# Substitutions in a nanobody directed at a DUF6455 family protein

The target was a DUF6455 family protein from Rhodobacterales, possibly a single domain of a longer chain. Its site was a largely helical surface offering aromatic, small aliphatic and polar side chains. All structures and binding effects described here were inferred by computation, and none was observed experimentally.

Target sequence: MDTKPNLKPLGAARDHYWKVTDMAAAVGVSLADAWDKGELSTADHAAMINRCRGCTGVAACGRLLEDRPTLDAAPSYCVNKDVFAGLK

Starting nanobody: QVQLQESGGGLVQAGGSLRLSCAASGRTDDIEVIGWFRQAPGKEREFVAAIMWEAGMTKYVDSVKGRFTISRDNSKNTVYLEMNSLKPEDTAVYYCGALTDPGGDPTEAEDYDYWGQGTQVTVSS

Co-folded model of the target and the binder:
Amino acid sequence: MDTKPNLKPLGAARDHYWKVTDMAAAVGVSLADAWDKGELSTADHAAMINRCRGCTGVAACGRLLEDRPTLDAAPSYCVNKDVFAGLK
Amino acid sequence: QVQLQESGGGLVQAGGSLRLSCAASGRTDDIEVIGWFRQAPGKEREFVAAIMWEAGMTKYVDSVKGRFTISRDNSKNTVYLEMNSLKPEDTAVYYCGALTDPGGDPTEAEDYDYWGQGTQVTVSS
Repeated sequence: MDTKPNLKPLGAARDHYWKVTDMAAAVGVSLADAWDKGELSTADHAAMINRCRGCTGVAACGRLLEDRPTLDAAPSYCVNKDVFAGLK
Repeated sequence: QVQLQESGGGLVQAGGSLRLSCAASGRTDDIEVIGWFRQAPGKEREFVAAIMWEAGMTKYVDSVKGRFTISRDNSKNTVYLEMNSLKPEDTAVYYCGALTDPGGDPTEAEDYDYWGQGTQVTVSS
């Protein structure tokens, strides 16, 4: 099993699913409701996860979300900030 | 190659409950969405509910919201449709389908790549 390339690998999809979901909650967006209503496609959601896996702000994002904040908008480093803005 | 097997259908009185199961096998890593559809005699397959395989987000047709719950057992490759407060108009053959292309529409039966054989649900008045 290849456990440790020295390059910066993409983060685990499950971790980034939770970060995307928690960030959505912080900015007042329900991704589940958006998917249910057809405002977020299956492809859109998959793309959000994959963009988040390539994010360089993972540690800052994790610290921000630990306290389950209420935010007016996603932070500027969030690669999905424009998606969240469009769903508000 | 995804195989789907429905179970849990039967005869129930109006107001009753049933739980359908959809067991998936084969290349289950290919699954994006599992959808439940139903078909009454002489009608087209209609969308009932869908669940994203990994994310667990759910979608329902308006007529079943609040009565049906779709869920997945993470320890098994099995999706459930819990049907409560059943009505005679819920009578149909229920099919589970697997959608593998994220570009597909989870409410469109034609976009699903794999189907089970169906299980009959009959709700008597």

Residues are numbered sequentially along each chain, without an antibody numbering scheme. In the starting model, the binder's Val33, Met52, Met57, Lys59 and Pro106 surrounded target Trp35. Binder Ala55 lay against target Tyr17, and Pro102 against target Thr42. From the framework, Tyr60 made a backbone hydrogen bond and Lys65 a salt bridge to target Asp36. Each trial modified the best design so far, termed the incumbent, and was compared with it.

## Trial 1. Positions 32, 100 and 102

With aspartate in place of Glu32, isoleucine in place of Thr100 and alanine in place of Pro102, predicted affinity fell sharply. Binder Pro102, in CDR3, had packed against target Thr42 and shared a backbone hydrogen bond with Ala43. Glu32 had only grazed target Thr42, and Thr100 had made no lasting contact. The variant could not be placed reliably, leaving the cause unresolved, and the starting design was retained.

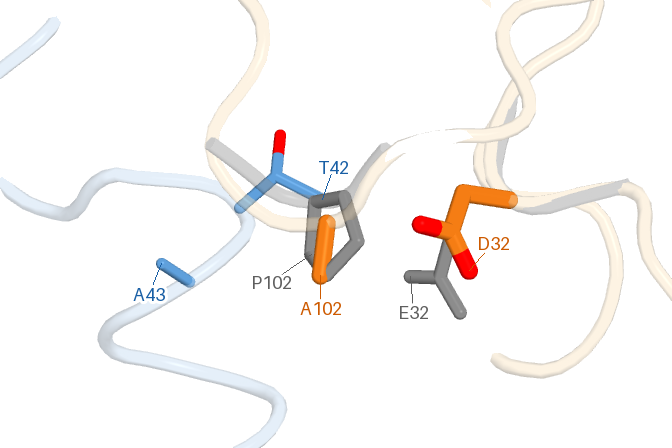
Alanine for Pro102 and aspartate for Glu32, overlaid on the earlier pose near target Thr42 and Ala43, with old side chains gray, new ones orange and target residues blue. Each close-up shows one of several predicted models, with close polar atoms joined by dashes; only those that persist from model to model count as bonds in the text.

## Trial 2. Positions 54, 56 and 102

Arginine in place of Glu54, aspartate in place of Gly56 and alanine in place of Pro102 were together predicted to be beneficial. Binder Ala102 preserved proline's contacts and added packing against target Ala43, so this substitution alone was unlikely to explain the previous loss. In CDR2, Arg54 and Asp56 made faint new contacts with target Tyr17, and Asp56 also with Ala32, while binder Ala55 lost its backbone hydrogen bond to that tyrosine. No single substitution could be credited, and all three entered the new incumbent.

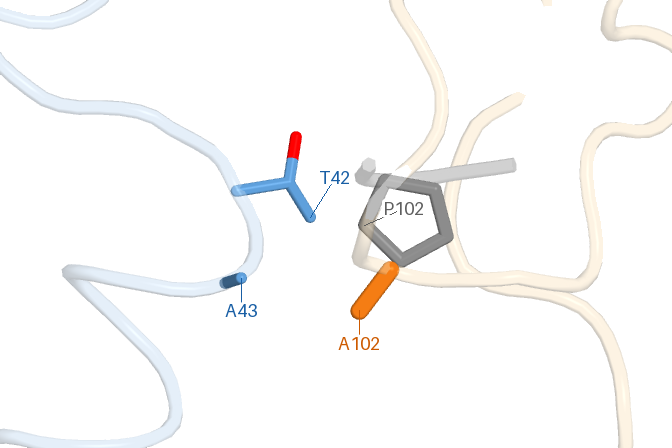
Alanine in place of Pro102, beside target Thr42 and Ala43.

## Trial 3. Position 55

Tryptophan in place of Ala55 raised predicted affinity. The alanine had packed only against target Tyr17, whereas the indole reached Ala13, Arg14, Tyr17, His45 and Ile49. Its broad face probably covered aromatic and aliphatic surface that a methyl group had left exposed. The model also showed the backbone hydrogen bond from binder Tyr60 to target Asp36 seen at the start. Trp55 was carried forward.

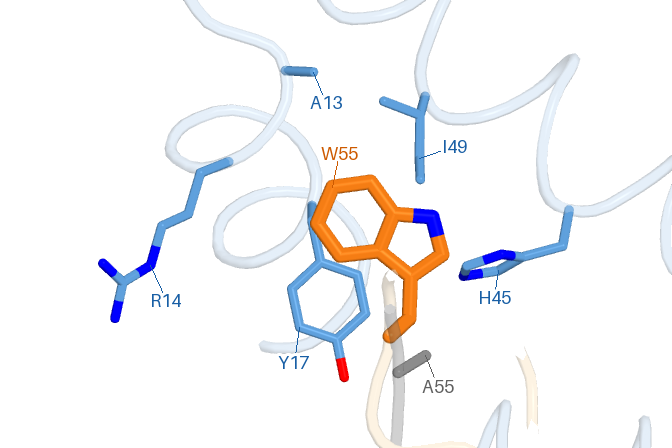
Tryptophan in place of Ala55, among target Ala13, Arg14, Tyr17, His45 and Ile49.

## Trial 4. Positions 50, 51 and 103

A variant with serine in place of Ala50, phenylalanine in place of Ile51 and alanine in place of Gly103 greatly underperformed in silico. Binder Ala50 and Ile51 had only brushed target Trp35, and Gly103 target Ala43. Such light contacts hardly explained why no dependable pose remained, although a bulky ring at the base of CDR2 might have displaced the loop. The incumbent stood.

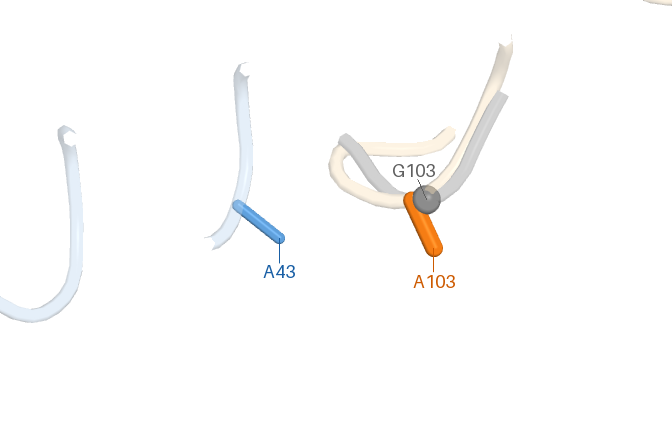
Alanine in place of Gly103, overlaid on the earlier pose near target Ala43.

## Trial 5. Position 55

Proline in place of Trp55 was predicted to be strongly deleterious. It removed the binder's indole from the target patch around Tyr17, His45 and Ile49, and the binding mode became uncertain. Since alanine had supported a pose here, lost bulk was probably not the whole explanation, and proline may also have constrained the CDR2 backbone unfavorably. Tryptophan was kept.

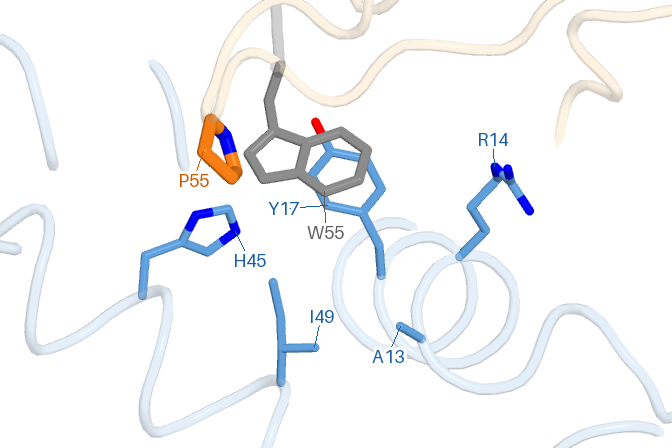
Proline in place of Trp55, with target Ala13, Arg14, Tyr17, His45 and Ile49.

## Trial 6. Position 58

Valine in place of Thr58 left predicted affinity essentially unchanged. These similarly shaped binder residues both skimmed target Ala32, Trp35 and Asp36, suggesting that the threonine hydroxyl contributed little. The substitution was not adopted.

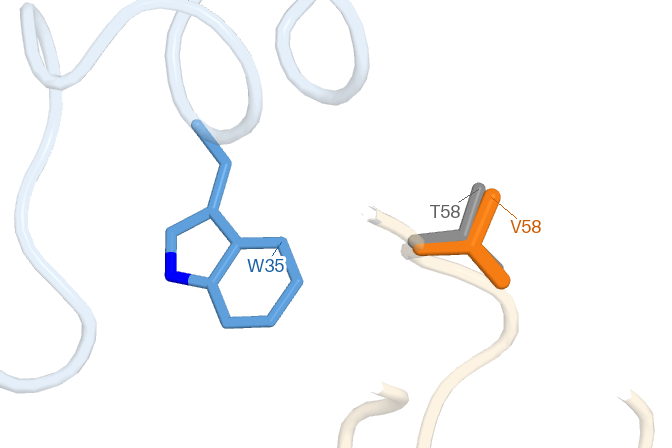
Valine in place of Thr58, near target Trp35.

## Trial 7. Positions 52, 56 and 57

Predicted affinity dropped steeply with phenylalanine in place of Met52, histidine in place of Asp56 and phenylalanine in place of Met57. Binder Met52 had packed against target Trp35, Thr42 and His45, and Met57 against Leu31, Ala32, Trp35 and His45; Asp56 was peripheral. Rigid rings may have fitted poorly where flexible methionines had settled around the target's indole, but the variant gave no credible complex to support this. It was discarded.

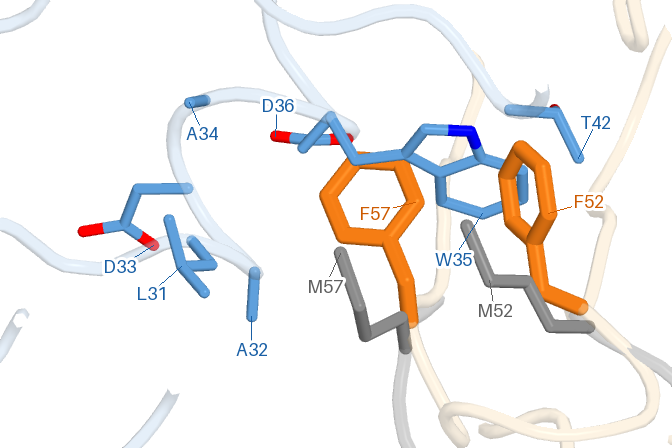
Phenylalanines in place of Met52 and Met57, overlaid on the earlier pose near target Leu31, Ala32, Trp35 and Thr42.

## Trial 8. Position 28

Isoleucine in place of Thr28 was predicted to be neutral. Neither residue at this CDR1 position held a contact with the target, so the added hydrophobic surface apparently had no partner. The incumbent kept threonine.

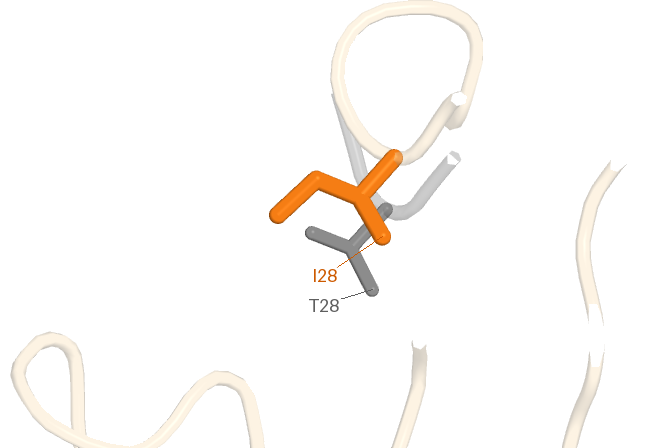
Isoleucine in place of Thr28, with no target residue close enough to be drawn.

## Trial 9. Positions 59 and 102

Serine in place of Lys59, combined with phenylalanine in place of Ala102, caused a large fall in predicted affinity. Binder Lys59 had packed against target Trp35 and Asp36 and hydrogen-bonded to their backbone, a reach that serine probably could not match. Phenylalanine may also have crowded target Thr42 and Ala43, where Ala102 had rested. Without a reliable pose these possibilities could not be separated, and neither substitution was kept.

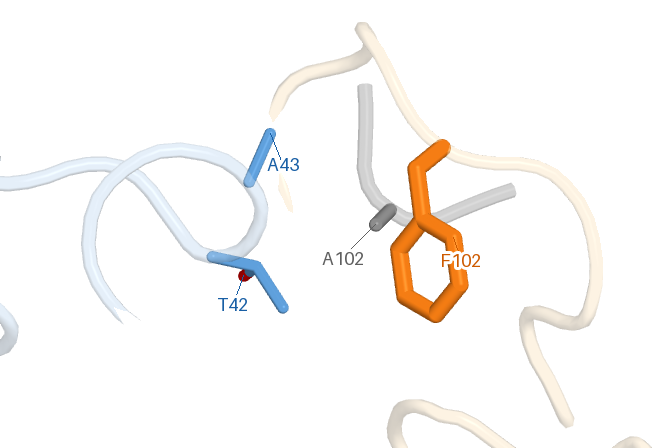
Phenylalanine in place of Ala102, overlaid on the earlier pose beside target Thr42 and Ala43.

## Trial 10. Positions 51, 52 and 102

The design with valine in place of Ile51, glutamate in place of Met52 and glycine in place of Ala102 underperformed in silico. Binder Glu52 still packed against target Trp35 and His45 and gained a hydrogen bond to the histidine, but lost Thr42. Gly102 made backbone hydrogen bonds to target Thr42 and Ala43 without packing on either, while Val51 remained marginal.

Elsewhere, binder Val33 shifted from target Trp35 to Thr42, Asp56 packed against target Tyr17, and Tyr60 lost its bond to target Asp36. The new hydrogen bonds plausibly failed to repay the lost packing and the cost of partly burying a carboxylate. The incumbent was unchanged.

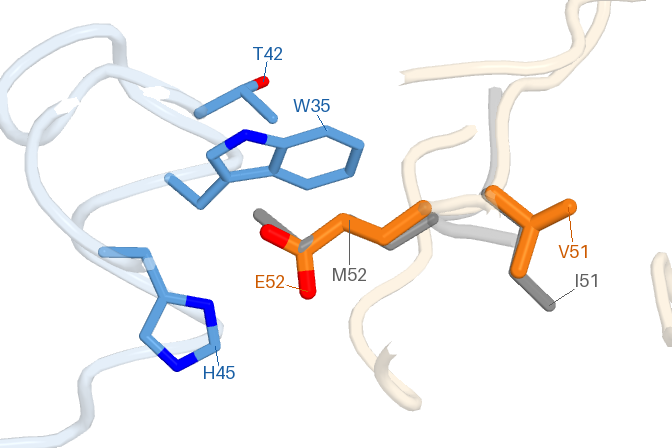
Glutamate in place of Met52 and valine in place of Ile51, with target Trp35, Thr42 and His45.

## Trial 11. Positions 52, 57 and 58

Glutamate in place of Met52, tyrosine in place of Met57 and histidine in place of Thr58 were predicted to be highly deleterious as a set. The binder lost both methionines that had packed on target Trp35 and His45, and no trustworthy pose emerged. Glu52 had been compatible with a pose in the preceding trial, which cast suspicion on Tyr57, His58 or the combination. None was carried forward.

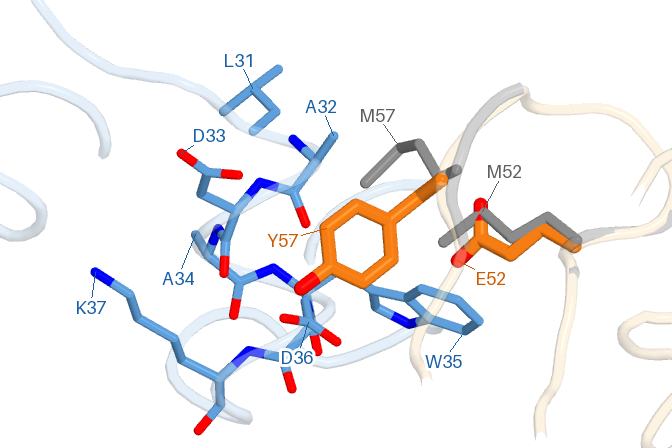
Tyrosine in place of Met57 and glutamate in place of Met52, overlaid on the earlier pose near target Leu31, Ala32, Trp35 and Asp36.

## Trial 12. Positions 52, 56 and 58

With leucine in place of Met52, tyrosine in place of Asp56 and lysine in place of Thr58, the nanobody underperformed by a wide margin in silico. Of the original binder residues, only Met52 had packed closely, against target Trp35, Thr42 and His45. Branched leucine might have suited that space poorly despite being hydrophobic, although the enlarged peripheral residues could also have been responsible. The variant lacked a convincing pose and was set aside.

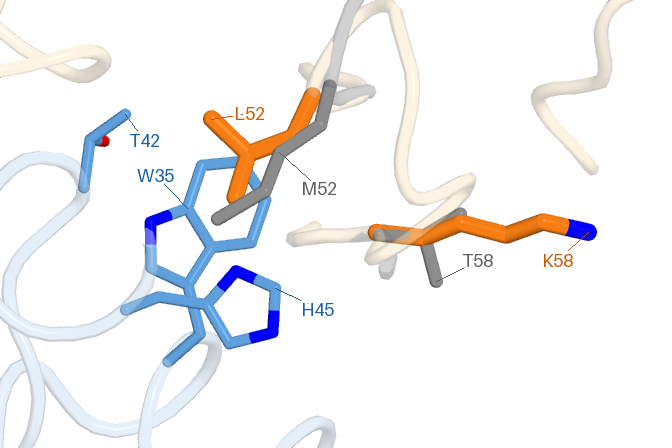
Leucine in place of Met52 and lysine in place of Thr58, overlaid on the earlier pose near target Trp35, Thr42 and His45.

## Trial 13. Positions 27, 58 and 103

Predicted affinity rose with proline in place of Arg27, methionine in place of Thr58 and methionine in place of Gly103. The contacts did not explain the gain. Binder position 27 still had no stable partner, Met58 only skimmed target Ala32, Trp35 and Asp36, and Met103 grazed Ala43 as glycine had. An effect on loop conformation was possible, and the variant became the incumbent.

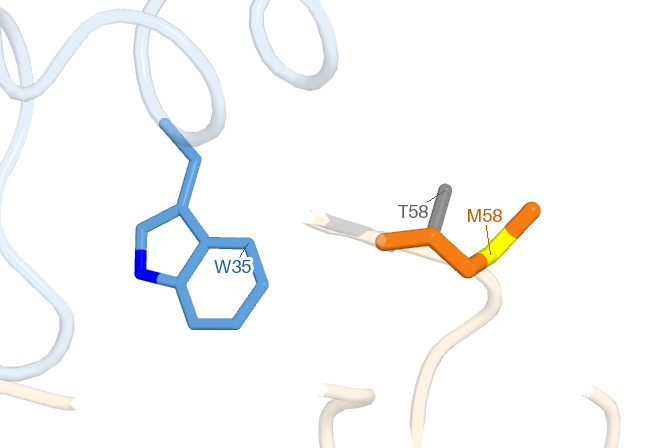
Methionine in place of Thr58, near target Trp35.

## Trial 14. Positions 56 and 102

Glycine in place of Asp56, together with leucine in place of Ala102, outperformed the incumbent in silico. Binder Leu102 retained the packing on target Thr42 and Ala43 and the backbone hydrogen bond to Ala43, and extended to Ala46. Leucine plausibly covered more of this helical face of small residues. Restoring Gly56 gave up only a faint contact with target Tyr17, but may have eased the CDR2 turn and so shared in the gain. Both substitutions were adopted.

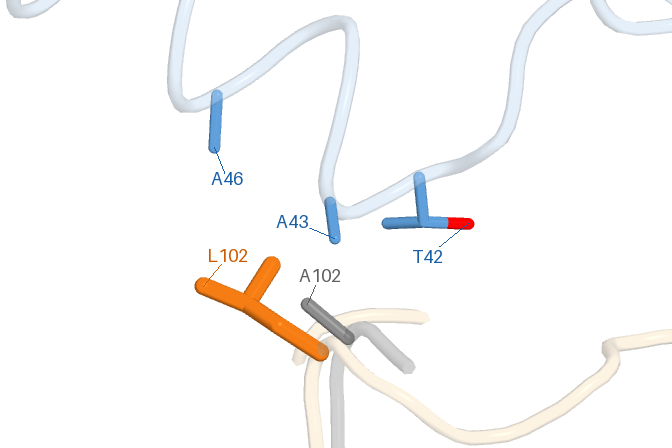
Leucine in place of Ala102, against target Thr42, Ala43 and Ala46.

## Trial 15. Positions 50, 51 and 58

Glycine in place of Ala50, leucine in place of Ile51 and isoleucine in place of Met58 lowered predicted affinity substantially. All three binder positions had lain at the fringe of target Trp35, so direct contacts did not account for the loss of a defined pose. As in Trial 4, altering positions 50 and 51 may have disturbed the support for CDR2. The incumbent was retained.

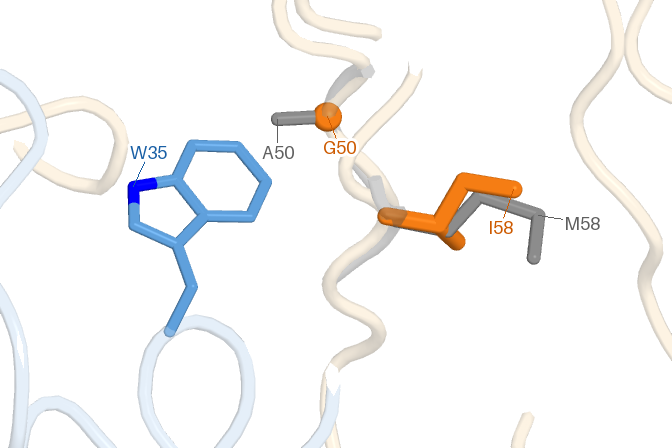
Isoleucine in place of Met58 and glycine in place of Ala50, overlaid on the earlier pose near target Trp35.

## Trial 16. Positions 54, 57 and 59

Tyrosine in place of Arg54, phenylalanine in place of Met57 and valine in place of Lys59 were jointly predicted to be severely deleterious. Binder Arg54 had no persistent contact by this stage, but Met57 and Lys59 both packed on target Trp35. Valine could not supply lysine's side-chain hydrogen bonding, and a ring at 57 again coincided with an unresolved binding mode. Either could have contributed, and the variant was rejected.

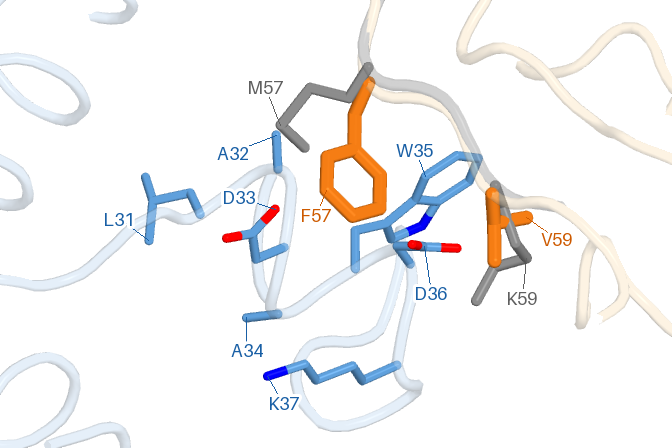
Phenylalanine in place of Met57 and valine in place of Lys59, overlaid on the earlier pose near target Leu31, Ala32, Trp35 and Asp36.

## Trial 17. Positions 32 and 55

Proline in place of Glu32, paired with methionine in place of Trp55, brought predicted affinity far down. Methionine lacked the flat face that binder Trp55 had presented to the target patch around Tyr17. However, even alanine had allowed a reliable pose, whereas this variant had none. Proline may therefore have distorted CDR1 beside the binder's contacting Val33, although Glu32 itself had no regular partner. Neither substitution was kept.

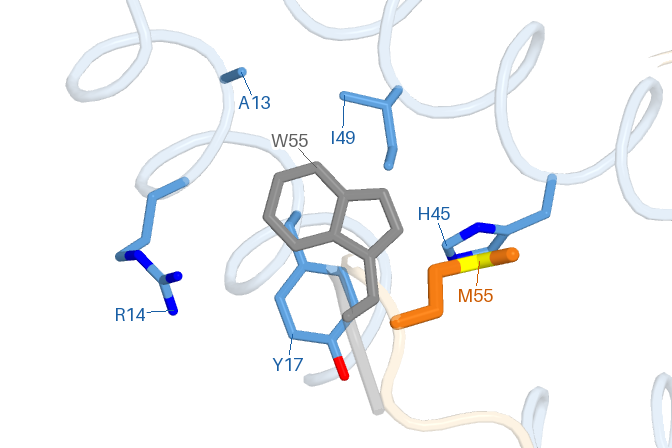
Methionine in place of Trp55, overlaid on the earlier pose among target Ala13, Arg14, Tyr17, His45 and Ile49.

## Trial 18. Position 55

Phenylalanine in place of Trp55 reduced predicted affinity. The smaller ring still packed against target Tyr17, His45 and Ile49, but no longer reached Ala13 or Arg14. Binder Leu102 also lost its backbone hydrogen bond to target Ala43. This isolated comparison suggested that the indole's extent mattered as well as its aromaticity, and Trp55 was retained.

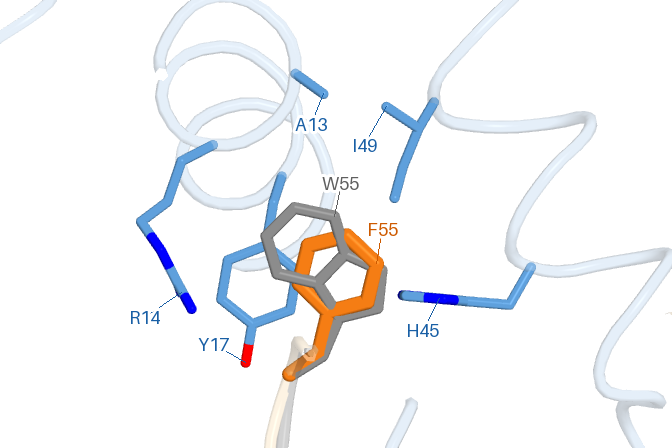
Phenylalanine in place of Trp55, with target Ala13, Arg14, Tyr17, His45 and Ile49.

## The resulting design and the preferences of the target

The best design was that of Trial 14, which far outperformed the starting nanobody in silico and had a confidently predicted interface. It differed from the start by Pro27, Arg54, Trp55, Met58, Leu102 and Met103.

Final nanobody: QVQLQESGGGLVQAGGSLRLSCAASGPTDDIEVIGWFRQAPGKEREFVAAIMWRWGMMKYVDSVKGRFTISRDNSKNTVYLEMNSLKPEDTAVYYCGALTDLMGDPTEAEDYDYWGQGTQVTVSS

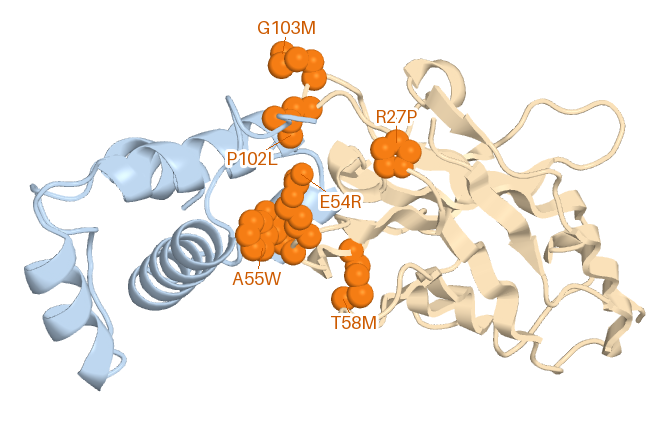
The final complex, with the target pale blue, the binder pale orange and the side chains that differ from the start shown as orange spheres.

The predictions favored a large aromatic residue at binder position 55, where tryptophan spanned target Ala13, Arg14, Tyr17, His45 and Ile49 and surpassed both alanine and phenylalanine. Around target Trp35 they favored flexible, nonpolar methionines at binder positions 52 and 57, supported by Val33 and Pro106. The binder's Lys59, Tyr60 and Lys65 supplied polar contacts around target Asp36. At binder position 102, the preferred design placed a medium-sized aliphatic residue, leucine, against target Thr42, Ala43 and Ala46 while keeping the backbone hydrogen bond.

Binder positions 28 and 58 accepted the single substitutions tested without predicted benefit. The clearest changes to avoid were proline or a smaller ring at 55. On weaker evidence, drawn only from combined substitutions, the predictions also disfavored replacing Met52, placing rings at 57, shortening Lys59, using glycine or phenylalanine at 102, and altering positions 32, 50 and 51.